Researcher: A glutamate on one of the target's loops is met by two arginines of our starting nanobody. The target is a cupin type-2 domain-containing protein from unclassified Methanomicrobiales, possibly just one domain of it.

The target sequence is MDIQNLFRRVEEAPVDQKTGIRITRITGDEHFSLFAAEIAPQTKLRPHYHESGIEIYQIIEGTGTMKTGRQENGTPVWSEEFPVSRGDCFTIKEGMVHQLANHGSEPLMAAFICPPSHLEGDRFFIA

The starting nanobody is DVQLQASGGGSVQAGGSLRLSCVASQNLFNYVPMGWYRQVPGSQRERVALILDDSIKYAGSVEGRFTISRDNAKNSIYLQMNNLKPEDSAVYYCRADFADEYWGQGTQVTVSS

Computed backbone of the complex, before any changes:
């Protein structure tokens, strides 16, 4: 058994300097993987969706906003926007466009469980 | 800021070999998926090989002939392509899957009959 510490793993991961985000796989296999991201203040992920499988999110630290919707011809059509905070858990369903954003002054840390393809070939950025 | 530079393309006869290289501007390995894609004009890019930590995946059409590898000291991944077929002719791209997707410049591989 390989024990990983989520906080240490994310802290060791390189920052994506274009976006200000750290993201990496924590543990898992080719069927399910646990990923974690640290999102810097005033930073948002690009909107995207996945064709197969769900993502289960857990907000570990901080606060932010999760926008969800659909896409039309490469443009997001937002349906809902939720404030999220430490301890919140939720599911992103197949085809659902989503964007996690940190509008605050402190880092936002989230973990999510999904097929690893969601950070590979089954991730479709829009806008 | 994340820059990927691919090289090593060229022309070979069927059955020949080529080795592609991709140098990253940051130490990315063991943290994010990296890999090789290819594209024939008029088609979507297709994944050829992927590496994350010790996990490696190949497209079925290249398995047994292509080998992806990495050299962390050089911030590089490689694609060793053996027993090349005309069907392998394409522009090959390296990619890193961070919070955003980052692509290298393409390198042309042409395999003659």
């Amino acid at each position: 058994m390989d024990i990983q510490n989520l906080f240490r793993r994310v802290e060791e991961a390189p920052v994506d300097q274009k976006t200000g985000i750290r993201i990496t796989r924590i543990t898992g296999d080719e069927h399910f993987s646990l990923f974690a991201a640290e999102i810097a203040p005033q930073t948002k992920l690009r909107p995207h969706y996945h064709e197969s499988g769900i993502e289960i999110y857990q907000i570990i630290e901080g606060t932010g906003t999760m926008k969800t919707g659909r896409q039309e011809n490469g443009t997001p059509v937002w349906s809902e926007e939720f404030p999220v905070s430490r301890g919140d858990c939720f599911t992103i369903k197949e085809g659902m466009v989503h964007q996690l954003a940190n509008h605050g002054s402190e880092p936002l840390m989230a973990a999510f469980i999904c097929p690893p393809s969601h950070l590979e070939g089954d991730r479709f950025f829009i806008a | 800021d994340v820059q990927l530079q691919a090289s090593g393309g060229g022309s070979v006869q069927a059955g020949g070999s080529l080795r592609l290289s991709c140098v990253a501007s940051q130490n990315l390995f063991n943290y994010v998926p990296m890999g090789w894609y290819r594209q024939v004009p008029g088609s979507q890019r297709e994944r050829v090989a992927l590496i994350l930590d010790d996990s490696i995946k190949y497209a079925g059409s290249v398995e047994g002939r292509f080998t992806i590898s990495r050299d962390n000291a050089k911030n590089s991944i490689y694609l060793q392509m053996n027993n090349l077929k005309p069907e392998d002719s394409a522009v090959y791209y390296c990619r890193a899957d961070f919070a955003d997707e980052y692509w290298g410049q393409g390198t042309q591989v042409t395999v003659s009959s």

Modeller: That glutamate is E120, numbering sequentially along each chain rather than by an antibody scheme. The binder's R47 pairs with its charge, and R95 hydrogen-bonds to its backbone. All structures and binding effects here are predictions and may be mistaken. Each design is compared with the parent, the best one so far.

Researcher: In CDR1, Y31 lies against the target's R9, E12, A13, P14 and T24. Does Y to H at position 31 cost us any binding?

Modeller: No, predicted binding holds, and the parent stays. Histidine hydrogen-bonds to the target's T24 and pairs backbones with R25, but leaves R9, as does the binder's D53. The gains and losses probably cancel.

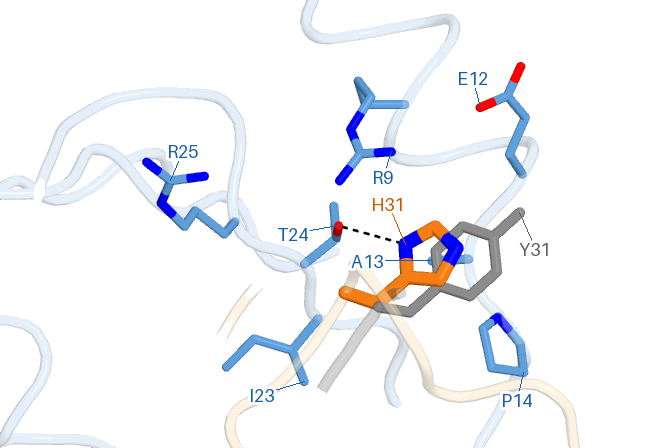
Y to H at position 31 near the target's P14, T24 and R25, with the old side chain gray, the new one orange and target residues blue. The close-ups each come from a single predicted structure, whose polar contacts are dashed; only those that persist from model to model count as bonds in the text.

Researcher: S55 in CDR2 has no lasting target contact. Is S to D at position 55 an upgrade or a downgrade?

Modeller: A predicted upgrade, and this becomes the parent. The aspartate forms a salt bridge with the target's R25, so an idle position likely now contributes charge attraction.

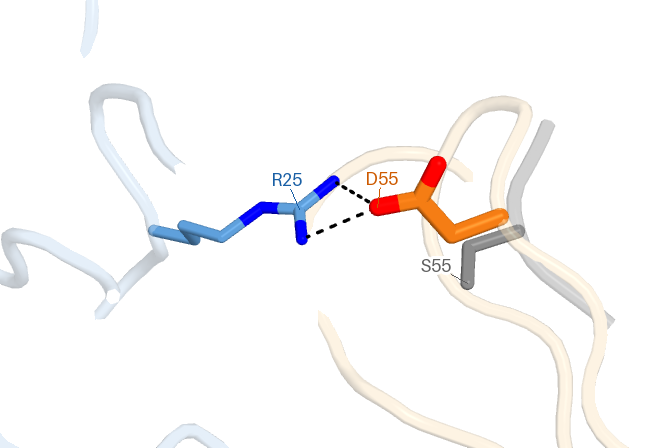
S to D at position 55, with the target's R25.

Researcher: D100 in CDR3 makes salt bridges with the target's K18 and R46, and a backbone hydrogen bond to D16. Is it correct that D to L at position 100 outperforms the parent?

Modeller: Correct, in the predictions, so we keep it. Leucine rests against the target's K18, T19, R46 and F125. Lysine and arginine have long hydrocarbon stems, and covering those and an aromatic ring may be worth more than exposed salt bridges.

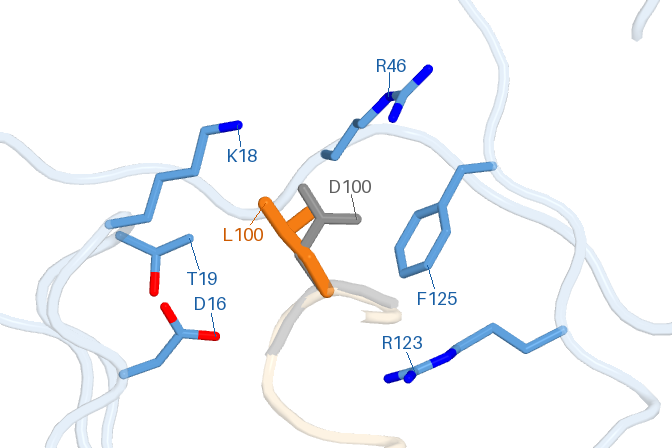
D to L at position 100, among the target's K18, T19, R46 and F125.

Researcher: Y31 still covers the target's patch around P14. What would you expect from Y to H at position 31 on this parent?

Modeller: Expect roughly unchanged binding, so it is not adopted. The bonds to the target's T24 and R25 appear again, perhaps offset as the binder's D53 loses R9 and A99 loses its hydrogen bond to D16.

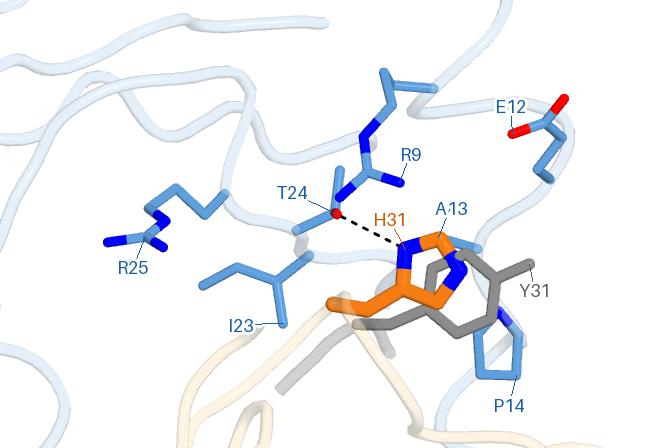
Y to H at position 31, with the target's E12, P14, T24 and R25.

Researcher: N30 in CDR1 hydrogen-bonds through its backbone to the target's R9. Is N to K at position 30 deleterious?

Modeller: No, it is predicted to be neutral, and the parent stands. Lysine keeps that bond, which needs no particular side chain, though the binder's D53 loses its salt bridges to R9 and R25.

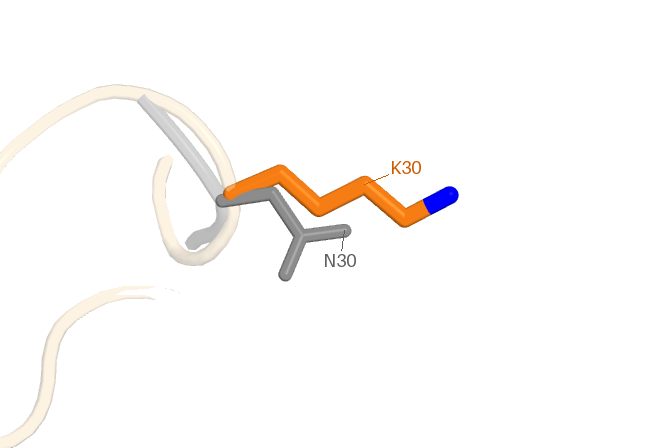
N to K at position 30, with no target residue near enough to draw.

Researcher: F98 in CDR3 touches the target's P14, V15, D16 and I23, and its backbone bonds to R123. Do we lose binding with F to W at position 98?

Modeller: Yes, the predicted loss is large, and we keep phenylalanine. The variant finds no reliable binding pose, so its contacts are unknown. The larger double ring may simply not fit.

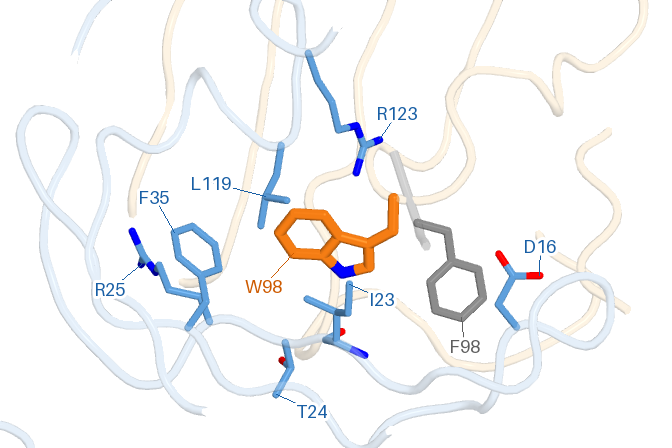
F to W at position 98, with the target's D16, I23, F35 and R123.

Researcher: Next door, A99 nestles against the target's D16, T19 and I21, with a backbone bond to D16. Is A to Y at position 99 a step up or down?

Modeller: A big step down in modelled binding, so it is dropped. Tyrosine reaches the target's L45, R46 and F125, but the binder's P33 and D97 no longer rest on E120. Making room for the ring seems to disturb the fit elsewhere.

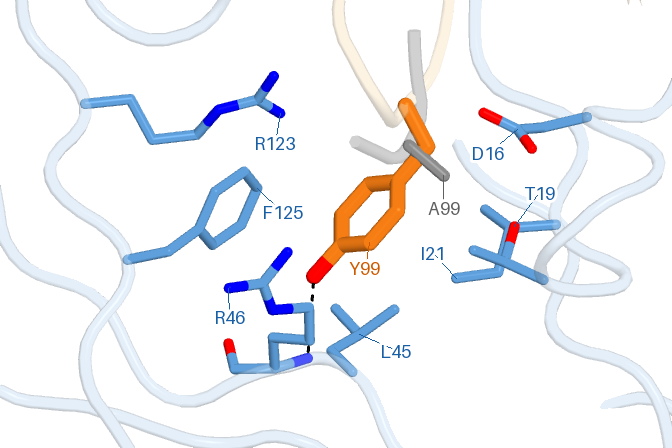
A to Y at position 99, with the target's T19, I21, L45, R46 and F125.

Researcher: Back to N30 and its backbone bond to the target's R9. Does N to D at position 30 outperform the parent?

Modeller: No, predicted performance is on par, and asparagine stays. As with lysine, the backbone bond survives and the binder's D53 loses both salt bridges. Either charge is tolerated, suggesting this side chain matters little.

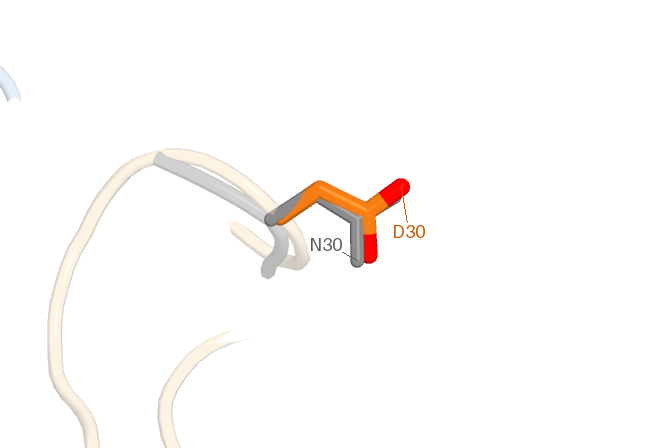
N to D at position 30, with no target residue within drawing range.

Researcher: E101 in CDR3 only grazes the target's R123 and F125. What should we expect from E to R at position 101?

Modeller: Expect much weaker binding, so glutamate stays. No dependable pose emerges. Placing a positive charge near the target's R123 and R46 could be repulsive, though that is only an inference.

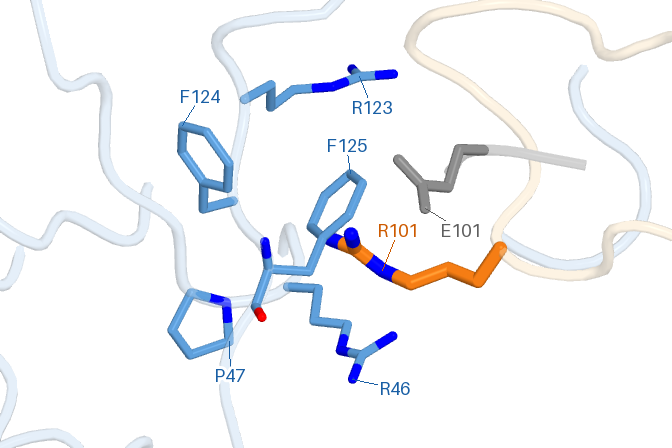
E to R at position 101, laid onto the parent's pose near the target's R46, R123 and F125.

Researcher: A99 sits against the target's D16, T19 and I21. Is A to G at position 99 harmful?

Modeller: Yes, computed binding falls, and we pass it over. Glycine keeps the backbone bond to D16 but loses the packing. Alanine's methyl group probably fills a small space and may also steady the loop.

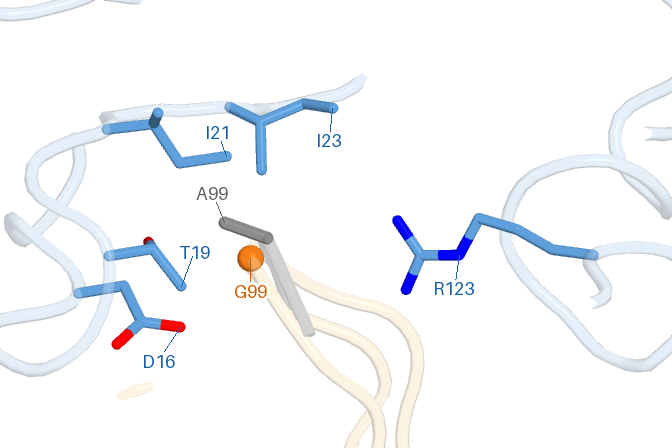
A to G at position 99, with the target's D16, T19 and I21.

Researcher: Starting from the same alanine and contacts, does A to F at position 99 cost us anything?

Modeller: Yes, a great deal of predicted binding, so alanine remains. The ring reaches the target's L45, R46, H48 and F125, but leaves D16 and T19, while the binder's L100 comes off K18. Like tyrosine, it appears too bulky, despite the extra contacts.

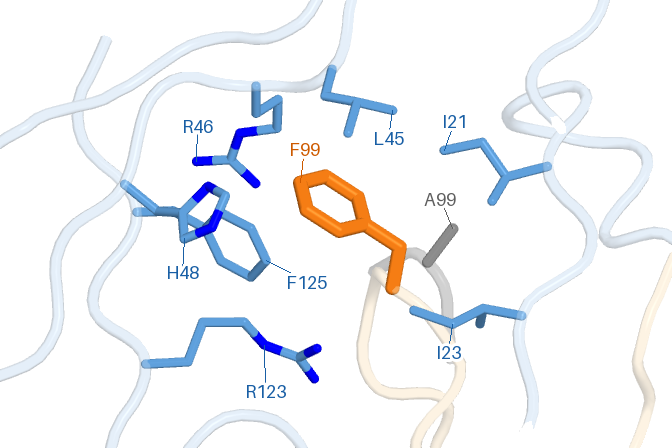
A to F at position 99, with the target's I21, L45, R46, H48 and F125.

Researcher: F98 covers the target's P14 to D16 and I23, while L100 covers K18, T19, R46 and F125. Is F to G at position 98 with L to G at position 100 an upgrade or a downgrade?

Modeller: A predicted downgrade, and neither is kept. Both glycines make only backbone bonds to the target's R123. Lost packing and a floppier loop are plausible causes, but we cannot divide the blame between the mutations.

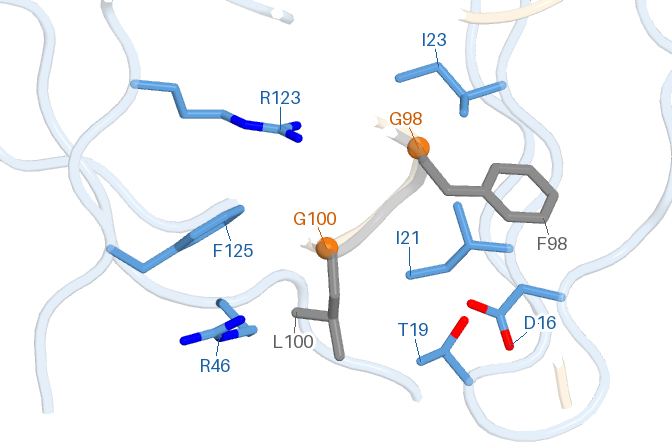
F to G at position 98 and L to G at position 100, with the target's D16, T19, I23, R46 and F125.

Researcher: L28 in CDR1 just brushes the target's P14. Is it fair to say L to V at position 28 beats the parent?

Modeller: No, they are predicted to be level, so leucine stays. Valine brushes P14 too, and so marginal a contact probably counts for little.

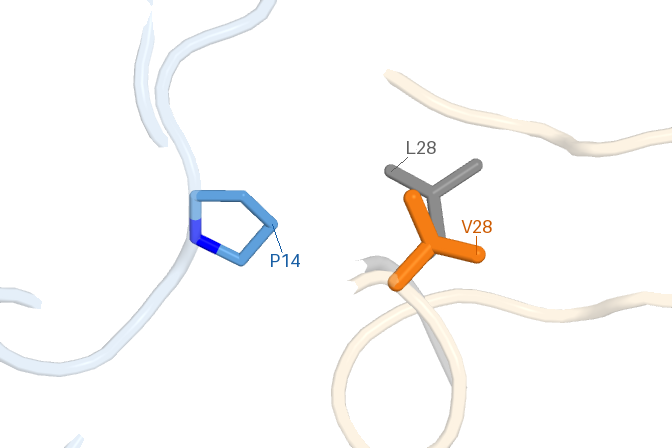
L to V at position 28, beside the target's P14.

Researcher: N30 bonds to the target's R9, and Y31 spans R9 and the patch around P14. What do you expect from N to K at position 30 plus Y to H at position 31?

Modeller: Expect about the same binding, with no change of parent. Lysine keeps the backbone bond and histidine adds its bonds to the target's T24 and R25, while the binder's D53 loses its salt bridges. The pair behaves much like each mutation alone.

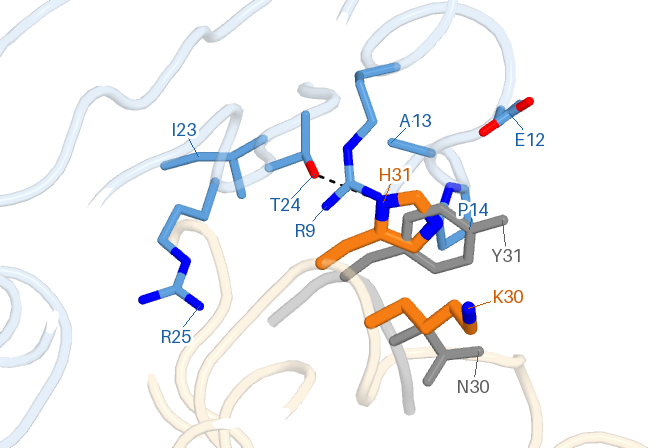
N to K at position 30 and Y to H at position 31, with the target's R9, P14, T24 and R25.

Researcher: M34 in CDR1 makes no persistent target contact. Is M to A at position 34 deleterious?

Modeller: No, it is predicted to be advantageous and joins the parent. Alanine makes no steady contact either, and the binder's D55 now sits near the like-charged E30 of the target. The contacts do not explain this gain.

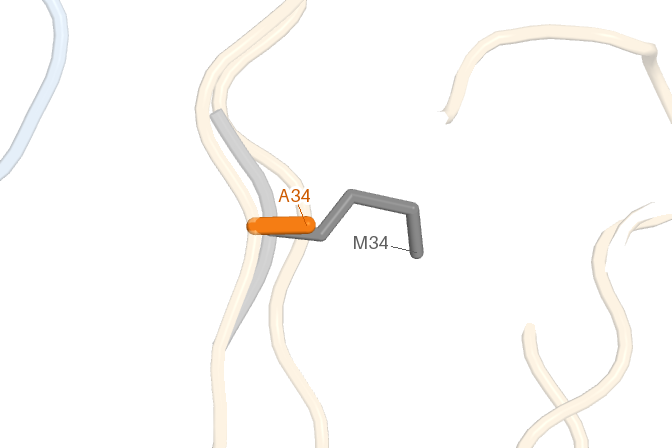
M to A at position 34, with no target residue close enough to show.

Researcher: Y31 and F98 both touch the target's P14, with Y31 also on T24 and F98 on I23. Does Y to H at position 31 with F to M at position 98 cost any binding?

Modeller: No, it gains predicted binding, and both carry forward. Histidine makes its familiar bonds to the target's T24 and R25. Methionine keeps only the backbone bond to R123, while the binder's V2, Q26 and V32 settle onto D16, P14 and I23, respectively. Replacing the two large rings may let neighbours close in. Histidine alone was neutral on earlier parents, but methionine is never tried alone, so neither gets sole credit.

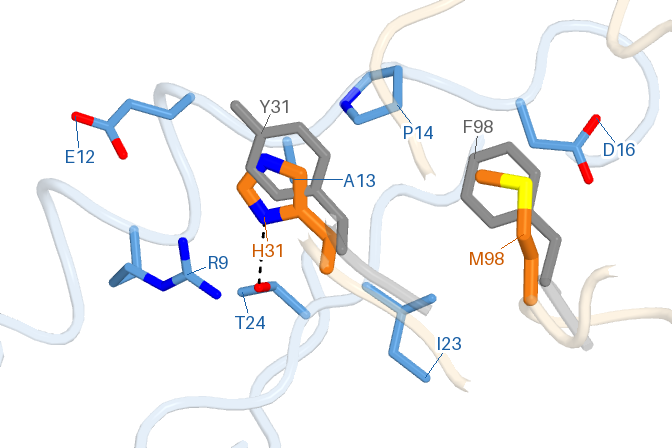
Y to H at position 31 and F to M at position 98, with the target's P14, D16, I23 and T24.

Researcher: D55 pairs with the target's R25 but lies near its negative E30. Is D to G at position 55 an upgrade or a downgrade?

Modeller: A large predicted downgrade, so aspartate stays. Glycine hardly touches E30, the salt bridge is gone, and the binder's L52 and D53 also lose contacts with R25. Together with the earlier gain over serine, this suggests the attraction outweighs the nearby repulsion.

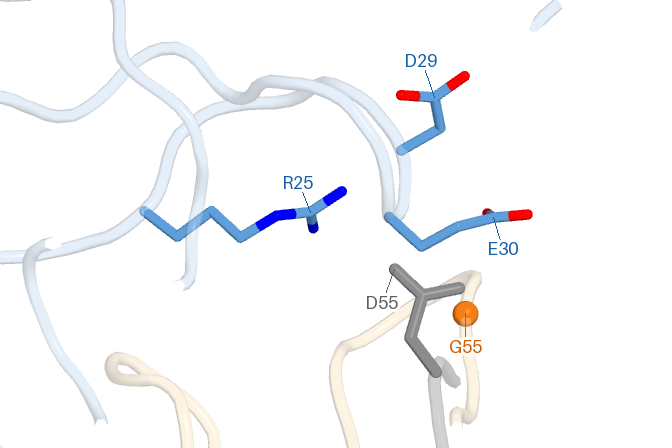
D to G at position 55, with the target's R25, D29 and E30.

Researcher: Which design comes out best overall?

Modeller: The one carrying H31, A34, D55, M98 and L100. Its modelled interface is confident, and its predicted binding is far better than the start's.

Its sequence is DVQLQASGGGSVQAGGSLRLSCVASQNLFNHVPAGWYRQVPGSQRERVALILDDDIKYAGSVEGRFTISRDNAKNSIYLQMNNLKPEDSAVYYCRADMALEYWGQGTQVTVSS

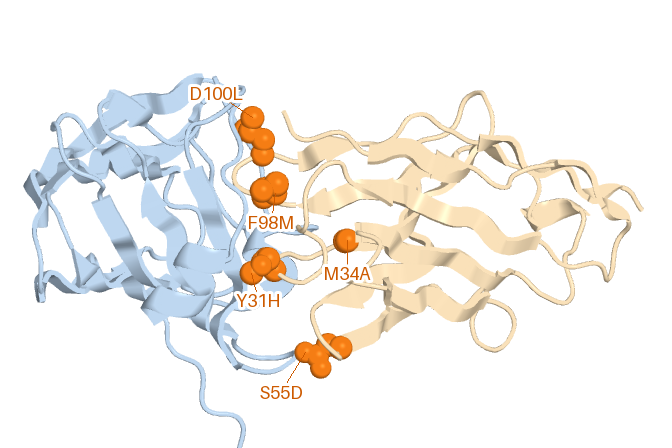
The final complex, with the target pale blue, the binder pale orange and side chains that differ from the start as orange spheres.

Researcher: So what does this target want from a binder?

Modeller: The predictions favor aspartate at binder position 55 facing the target's R25, leucine at 100 against K18, T19, R46 and F125, and a small alanine at 99 on I21. They also favor histidine at 31, bonding to T24, in combination with methionine at 98, and alanine at 34 for unclear reasons. The binder's R47 and R95 hold the target's E120 in both the starting and final models, though no mutation tests them. Positions 28 and 30 tolerate the changes tried. The predictions disfavor aromatic rings at 99, tryptophan at 98, arginine at 101, and glycine at 55, at 99, or at 98 and 100 together.